# Side-chain choices in a nanobody against a haloacid dehalogenase

A tyrosine, the first of two adjacent ones in a target loop, lay within reach of all three complementarity-determining regions (CDRs) of the starting nanobody. The target was a haloacid dehalogenase from Ktedonobacterales, and the binder was a VHH of 123 residues. All structures and binding outcomes here were computed, not measured.

Target sequence: MTIRAILLDIGGVILLFDQAQYERDAQHGPVIPDFKRYERLNEAFVHFVRQLRPYYQTATICNGGSREALNRKFRLNELVDLMVFDEEEGISKPDARIYQRTLLRLEVQAEEAIFVDDKECNVEAARQLGLHAIHFRDTEQAISSIQALLSLST

Starting binder: ELQLVESGGGLVQAGGSLTVSCAASGFTSIILKIGWSRQAPGKERELVAMIGFLGTANYADTVEGRFTISRDNAKNTLYLQMNSLKPEDTAMYYCVAKVRRRTGGKLTDRDYWGQGTQVTVSG

The two are predicted to dock like this:
């Protein structure tokens, strides 16, 4: 097994939702907050991804995101080698074609890629294609799971 | 070009201890993993211990609990501490490194091997 690439979801992985602040704001009146206000960088995970970048190709596959907005607000273009967005591709996760297109652009085989996503359907679709898929439940668990796969890589 | 030079091999009694060293030199910016492989007479090579750039060490089942891999980055030196040695640990011990390079957007791997150091366990 040789790992060459790490493919990441954005929402629920690189960006986390600040539930506590959302709940505090929701308690203060009838104003419905813009959910985008509560997105924040998963700093520990981002730090880990930066450590991997010299050694592995890195990419994102995002449903429902804007390249321009995410790069302006979070500078995610500086975090990964390739960003893939469903609106730009005309196909979305869990459709096999968005994974296959991403792998082709990275010039790697499915078995050479790790895929991390917080949604089980996206994880299962990647797994069926032969990617080493990790279901993101929390940051420590995800980092440990990635590290385990990398330590087995030849 | 990366060069790996092993030292510290020799003859030791069963139950004894020995440390082998690997000095790394030459140009390389990225070592993905580095470790030890051994080849006993009449047997295939066996990975003994590896340590990745994240610091995680992995051991073959046959040496786990007896051998310890460590790295001194200031000295560019890798160590294998071998305790409770058995006659079946007799082998040529090779330092091995996997280097990953990004060239034209593509990742390529290359393995580097030292010449080896002989460890002989008598008794």
């Amino acid at each position: 097994m040789t790992i060459r690439a790490i493919l990441l979801d954005i929402g629920g992985v690189i960006l986390l939702f600040d539930q506590a602040q959302y709940e505090r704001d929701a308690q203060h009146g009838p104003v419905i907050p813009d959910f985008k206000r509560y997105e924040r960088l998963n700093e520990a995970f981002v730090h880990f991804v930066r450590q991997l970048r010299p050694y592995y190709q890195t990419a994102t596959i995002c449903n429902g995101g804007s390249r321009e907005a995410l790069n302006r607000k979070f500078r995610l273009n500086e975090l990964v080698d390739l960003m893939v967005f469903d609106e730009e591709e005309g196909i979305s996760k869990p459709d096999a074609r968005i994974y296959q297109r991403t792998l082709l652009r990275l010039e790697v085989q499915a078995e050479e890629a790790i895929f991390v996503d917080d949604k089980e359907c996206n994880v299962e679709a990647a797994r069926q294609l032969g990617l080493h898929a990790i279901h993101f439940r929390d940051t420590e668990q995800a980092i440990s799971s990635i590290q385990a796969l990398l330590s087995l890589s030849t | 070009e990366l060069q790996l030079v092993e030292s510290g091999g020799g003859l030791v009694q069963a139950g004894g201890s020995l440390t082998v060293s690997c000095a790394a030199s030459g140009f390389t910016s990225i070592i993905l993993k580095i470790g030890w492989s051994r080849q006993a007479p009449g047997k295939e090579r066996e990975l003994v211990a590896m340590i990745g750039f994240l610091g995680t060490a992995n051991y073959a089942d046959t040496v786990e609990g007896r051998f310890t891999i460590s790295r001194d980055n200031a000295k560019n030196t890798l160590y294998l501490q071998m305790n409770s040695l058995k006659p079946e640990d007799t082998a040529m011990y090779y330092c091995v490194a996997k280097v990953r390079r990004r060239t034209g957007g593509k990742l390529t791997d290359r393995d580097y091997w030292g010449q080896g150091t002989q460890v002989t366990v008598s008794g």

Residues were numbered sequentially along each chain, not by an antibody scheme. Each round mutated the parent, meaning the best design so far, and mutations were carried forward only when the variant outranked it.

## Round 1: F53->I + G105->A

Binder F53, in CDR2, rested against target L52, Y55 and Y56, while G105, in CDR3, grazed target Q57. Predicted binding strength was lower for the variant than for the parent. It had no reliable placement on the target, and this round alone could not apportion the loss between the mutations.

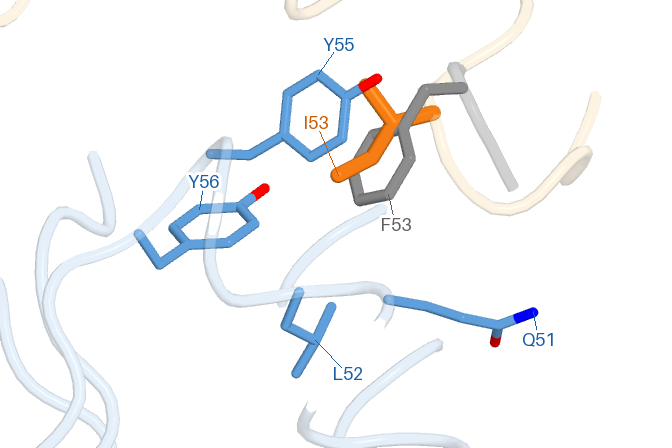
F53->I is shown with the old side chain in gray, the new one in orange, and target Q51, L52, Y55 and Y56 in blue. The close-ups each come from a single predicted structure, whose polar contacts are dashed; the discussion ignores those that don't recur across predictions.

## Round 2: L32->I

In CDR1, binder L32 lay against the target's tyrosine pair, Y55 and Y56. With isoleucine there, the binder was predicted to bind less readily, and its position became uncertain. The two residues are isomers, so shape probably mattered: isoleucine branches nearer the backbone and may fit the rings less well.

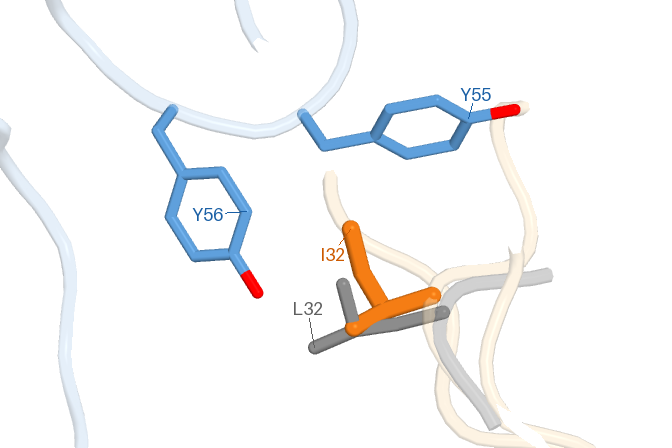
L32->I is shown beside target Y55 and Y56.

## Round 3: L54->T + R102->H

Binder L54, in CDR2, skimmed target helix residues including F48 and L150. In CDR3, R102 hydrogen-bonded to the backbone of target R53 and Y56 and formed a salt bridge with D81. According to the model, the pair probably lowered affinity, and no dependable complex emerged. Histidine, shorter and mostly neutral, would struggle to keep that bridge, although threonine may also have contributed.

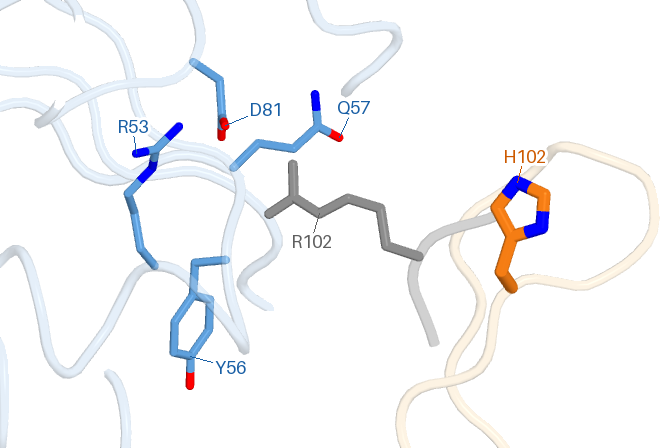
R102->H is overlaid on the parent's pose, with target R53, Y56, Q57 and D81.

## Round 4: K33->T

Binder K33, in CDR1, donated a hydrogen bond to the backbone of S153, near the end of the target chain. Compared with the parent, the threonine variant showed a loss of computed affinity. Its contacts could not be assigned, but threonine was plausibly too short to span the gap.

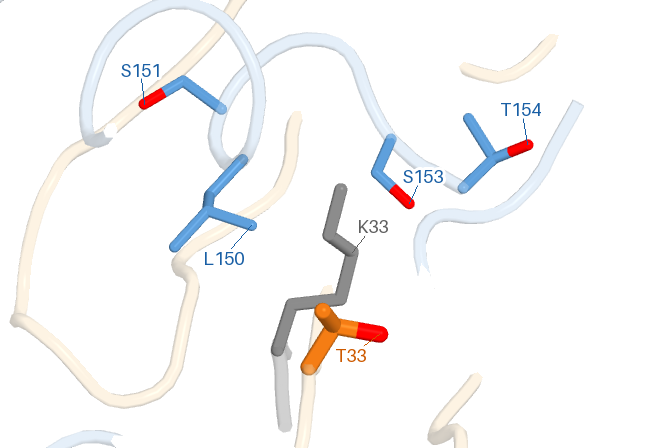
K33->T is shown with target L150, S151, S153 and T154.

## Round 5: K33->S

Serine next replaced the same binder lysine, the hydrogen-bond partner of target S153. Modelled binding strength fell below the parent's, again without a settled placement. Because serine is unbranched, lost reach explained the two results more simply than threonine's branching did.

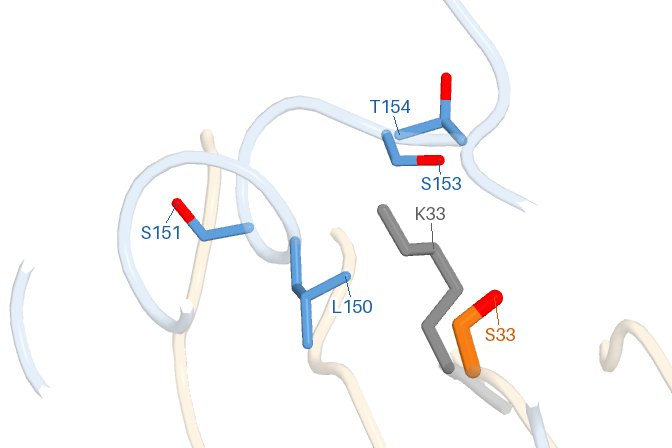
K33->S is shown near target L150, S151, S153 and T154.

## Round 6: R100->W

Binder R100, in CDR3, hydrogen-bonded to the backbone of target I3 and Y55 while lying against the similarly charged target R4. With tryptophan, the binder was expected to engage the target less readily. No clear binding geometry resulted. Any relief of charge repulsion was apparently outweighed, perhaps because an indole cannot bridge two backbone carbonyls as a guanidinium can.

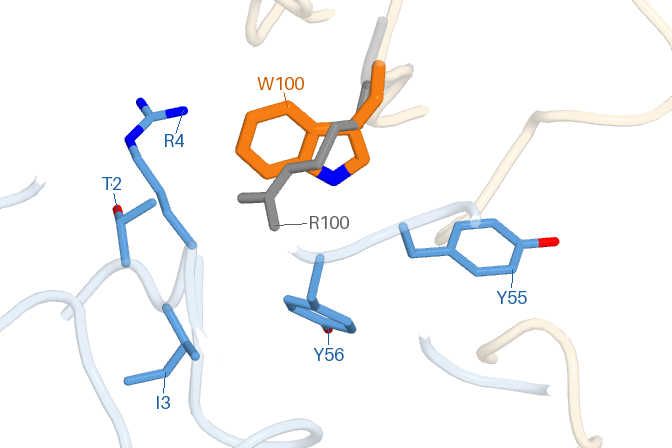
R100->W is overlaid on the parent's pose, with target I3, R4, Y55 and Y56.

## Round 7: F53->I

This time binder F53, which lay against target L52, Y55 and Y56, was mutated alone. The model indicated that isoleucine probably reduced affinity, and it left the complex poorly defined. G105->A was therefore not needed for a loss like that of round 1. A broad, flat ring likely covered the tyrosines better than a smaller branched chain.

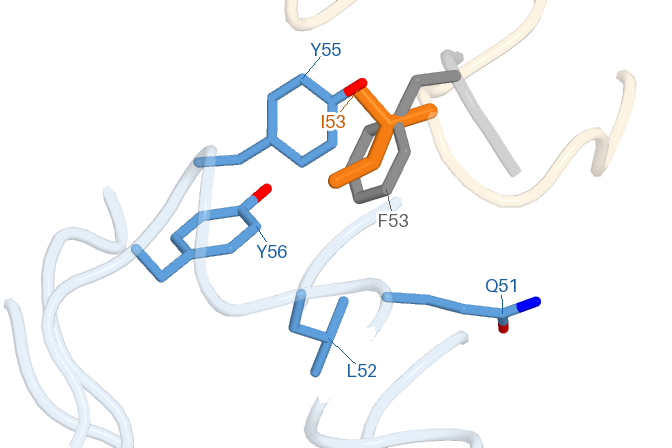
F53->I is shown among target Q51, L52, Y55 and Y56.

## Round 8: L107->Y + D109->Q

Both CDR3 residues engaged target R4: L107 through a backbone hydrogen bond and packing that extended to target Y56 and Q57, and D109 through a salt bridge. Relative to the parent, the variant lost predicted affinity and could not be placed reliably. Glutamine lacks the bridging charge and tyrosine adds bulk, so either could have been responsible.

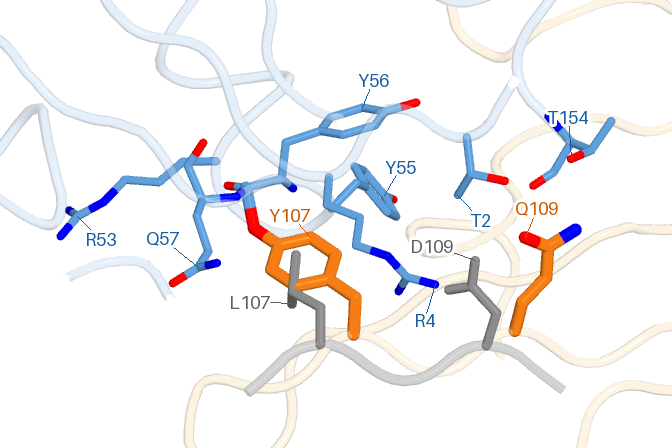
L107->Y + D109->Q is shown with target residues including R4, Y56 and Q57.

## Round 9: R100->L

Leucine replaced binder R100, the link to the backbone of target I3 and Y55. Computed binding seemed weaker than the parent's, and the new contacts were uncertain. Leucine's side chain cannot donate hydrogen bonds, which supported the reading of round 6.

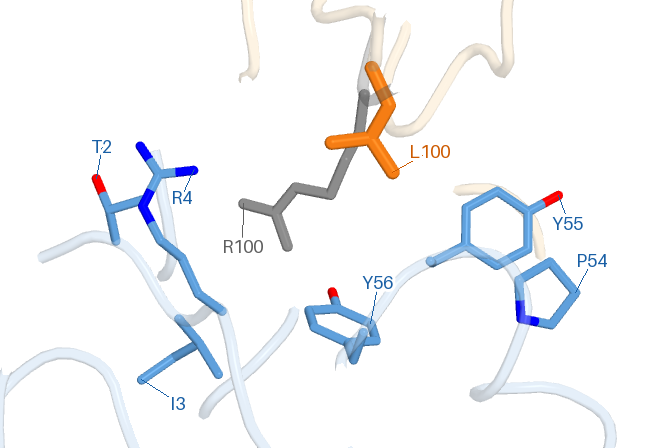
R100->L is overlaid on the parent's pose, with target I3, R4, P54 and Y55.

## Round 10: R102->K

Binder R102 paired with target D81 and bonded to the backbone of target R53 and Y56. With lysine, the binder was predicted to bind far more readily, and this variant became the parent.

K102 kept all those interactions and also settled against target P54, despite nearing the positive charge of target R53. Binder I30 lost its own contact with P54. Lysine's compact charged tip may have suited this loop better than a wide guanidinium, though the contacts only partly explained so large a gain.

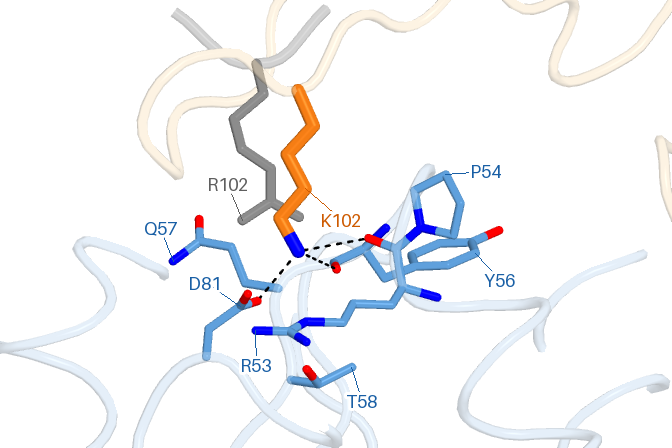
R102->K is shown with target R53, P54, Y56 and D81.

## Round 11: I30->G

In the new parent, binder I30 of CDR1 still leaned on target Y55. By the model's estimate, glycine probably raised affinity, and it was carried forward. G30 hardly reached Y55, so added contact was not the explanation. Removing a bulky branched side chain may have let the loop sit more comfortably.

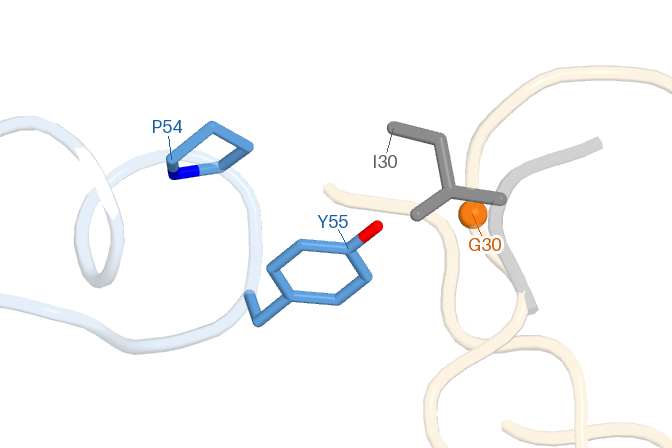
I30->G is shown beside target P54 and Y55.

## Round 12: K33->W + T56->I

Binder K33 bonded to the backbone of target S153 and now also lay against T154, while T56, in CDR2, touched target S151. Against the parent, the double mutant showed a gain in predicted affinity, and both mutations were kept.

W33 retained the contact with target T154 without the hydrogen bond, and I56 reached target Q147 as well as S151. Binder N58 lost a hydrogen bond to the S151 backbone. More nonpolar surface plausibly compensated for the lost bonds, but neither mutation could be credited alone.

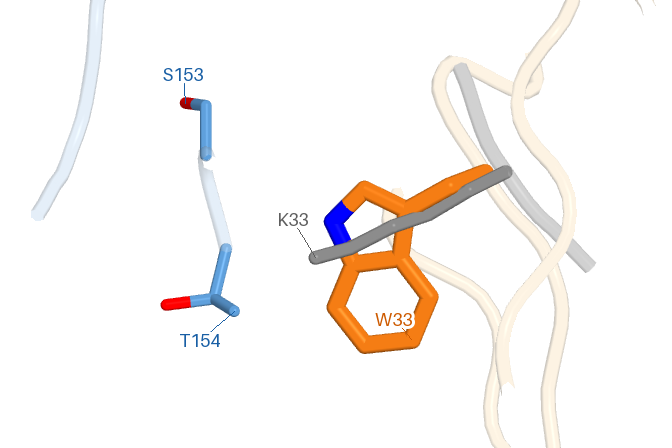
K33->W is shown with target S153 and T154.

## Round 13: G30->N

Binder G30 made only glancing contact with target Y55. Predicted binding strength with asparagine was about level with that of the parent, which was retained. N30 was just as peripheral, suggesting that the position tolerated a small polar residue and did not strictly require glycine.

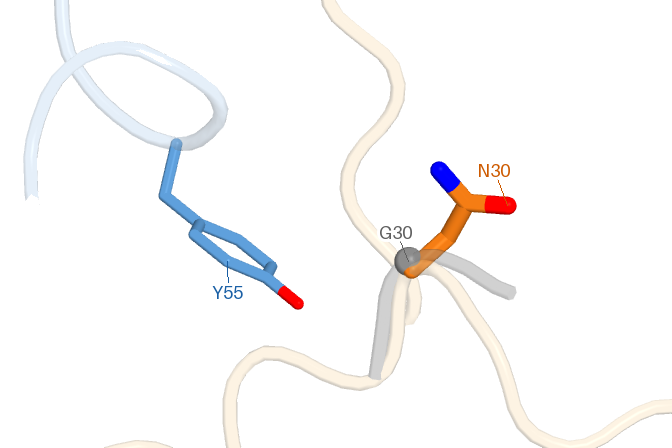
G30->N is shown next to target Y55.

## Round 14: R100->N

Binder R100 still bonded to the backbone of target I3 and Y55, and now rested on Y55 too. Carrying asparagine, the binder was expected to bind far less readily, with no trustworthy placement. Asparagine can donate hydrogen bonds but is short. Together with tryptophan and leucine, it implied that the site needed both arginine's reach and its multiple donors.

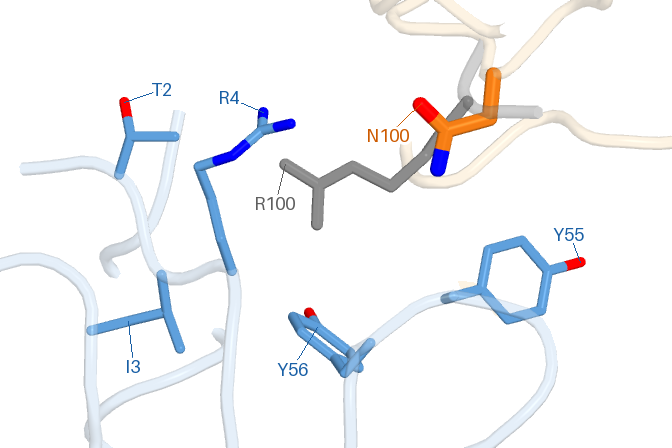
R100->N is overlaid on the parent's pose, with target I3, R4, Y55 and Y56.

## Round 15: L107->E

Binder L107 lay against target R4 and Q57 and made a backbone hydrogen bond to R4. In the model, glutamate probably lowered affinity by a large margin, and the interface was unresolved. Opposite charge near R4 was evidently not enough. Leucine's nonpolar shape may have held the backbone bond in place, a view compatible with the tyrosine variant of round 8.

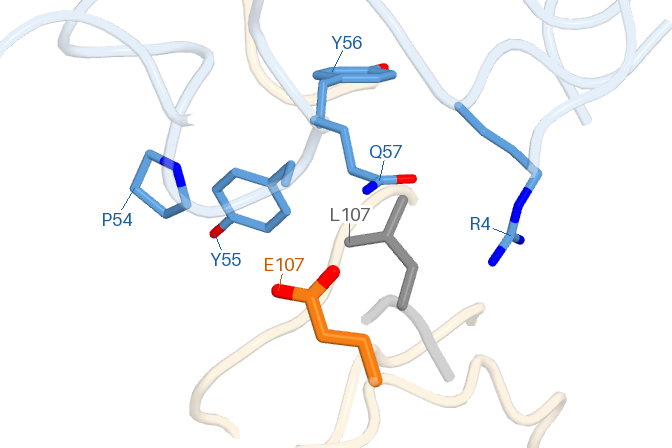
L107->E is overlaid on the parent's pose, with target R4, Y56 and Q57.

## Round 16: W33->G

Binder W33 rested on target T154. Compared with the parent, the glycine variant showed a drop in modelled affinity. G33 had no persistent target contact, and although binder N58 regained its hydrogen bond to the backbone of target S151, that apparently did not compensate. As in rounds 4 and 5, reach seemed to matter.

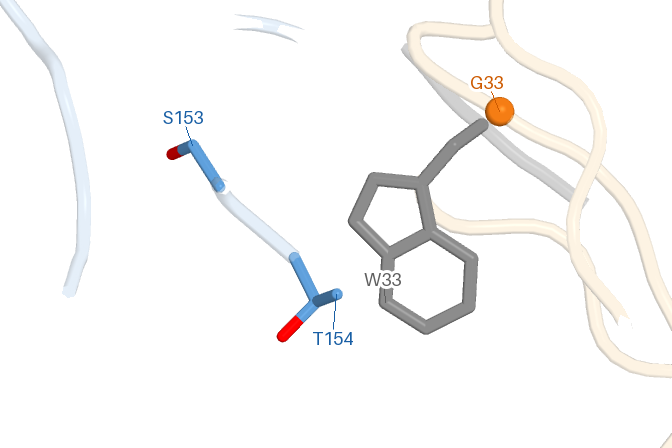
W33->G is shown beside target S153 and T154.

## Round 17: L32->W

Binder L32 remained seated against target Y55 and Y56. Computed binding strength with tryptophan was far below the parent's.

Yet W32 still touched both tyrosines, added a hydrogen bond to Y56 and reached target S153 and T154, while binder N58 recovered its bond to target S151. These contacts did not explain the loss. The large ring may have strained the surrounding fit, which, with round 2, suggested a space shaped for leucine.

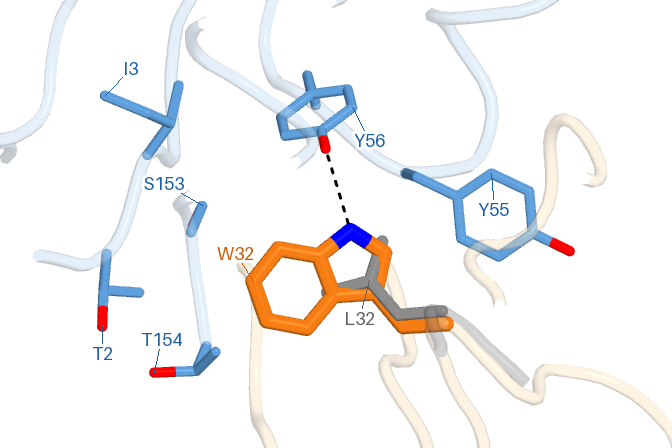
L32->W is shown with target Y55, Y56, S153 and T154.

## Round 18: G30->Y + W33->S

Binder G30 brushed target Y55, and W33 lay on target T154. With both mutations, the binder was predicted to bind less readily, so the parent stood. Y30 scarcely met Y55, S33 had no stable partner, and binder N58 again bonded to target S151. Losing tryptophan was the likelier cause, given round 16, but the effects were not separated.

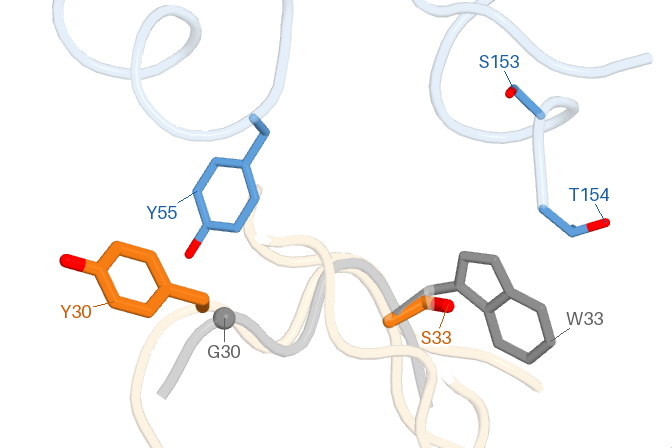
G30->Y + W33->S is shown with target Y55, S153 and T154.

## The highest-ranked design

The best design came from round 12 and carried I30->G + K33->W + T56->I + R102->K. It ranked far above the start, with a confidently predicted interface.

Final binder: ELQLVESGGGLVQAGGSLTVSCAASGFTSGILWIGWSRQAPGKERELVAMIGFLGIANYADTVEGRFTISRDNAKNTLYLQMNSLKPEDTAMYYCVAKVRRKTGGKLTDRDYWGQGTQVTVSG

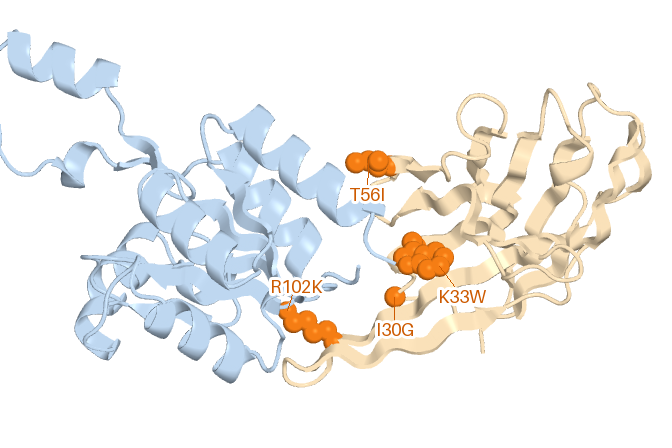
The whole final complex is shown with the target in pale blue, the binder in pale orange, and side chains that differ from the start as orange spheres.

## What the predictions favored

At the target's Y55 and Y56, the predictions favored closely fitting hydrophobic residues: leucine at binder position 32 and phenylalanine at 53. In CDR3, they favored arginine at 100 to bridge the target backbone, lysine at 102 to reach the backbone and D81, and leucine at 107 against target R4 and Q57. Salt bridges joined binder D109 to target R4 and binder K106 to target E107, though neither was tested alone.

Toward the end of the target chain, the preferred combination was tryptophan at binder position 33 with isoleucine at 56. At the peripheral binder position 30, glycine or asparagine served best.

The binder changes to avoid were short side chains at 33, isoleucine at 32 or 53, replacement of R100, glutamate at 107, and tryptophan at 32, where extra contacts came with much weaker predicted binding.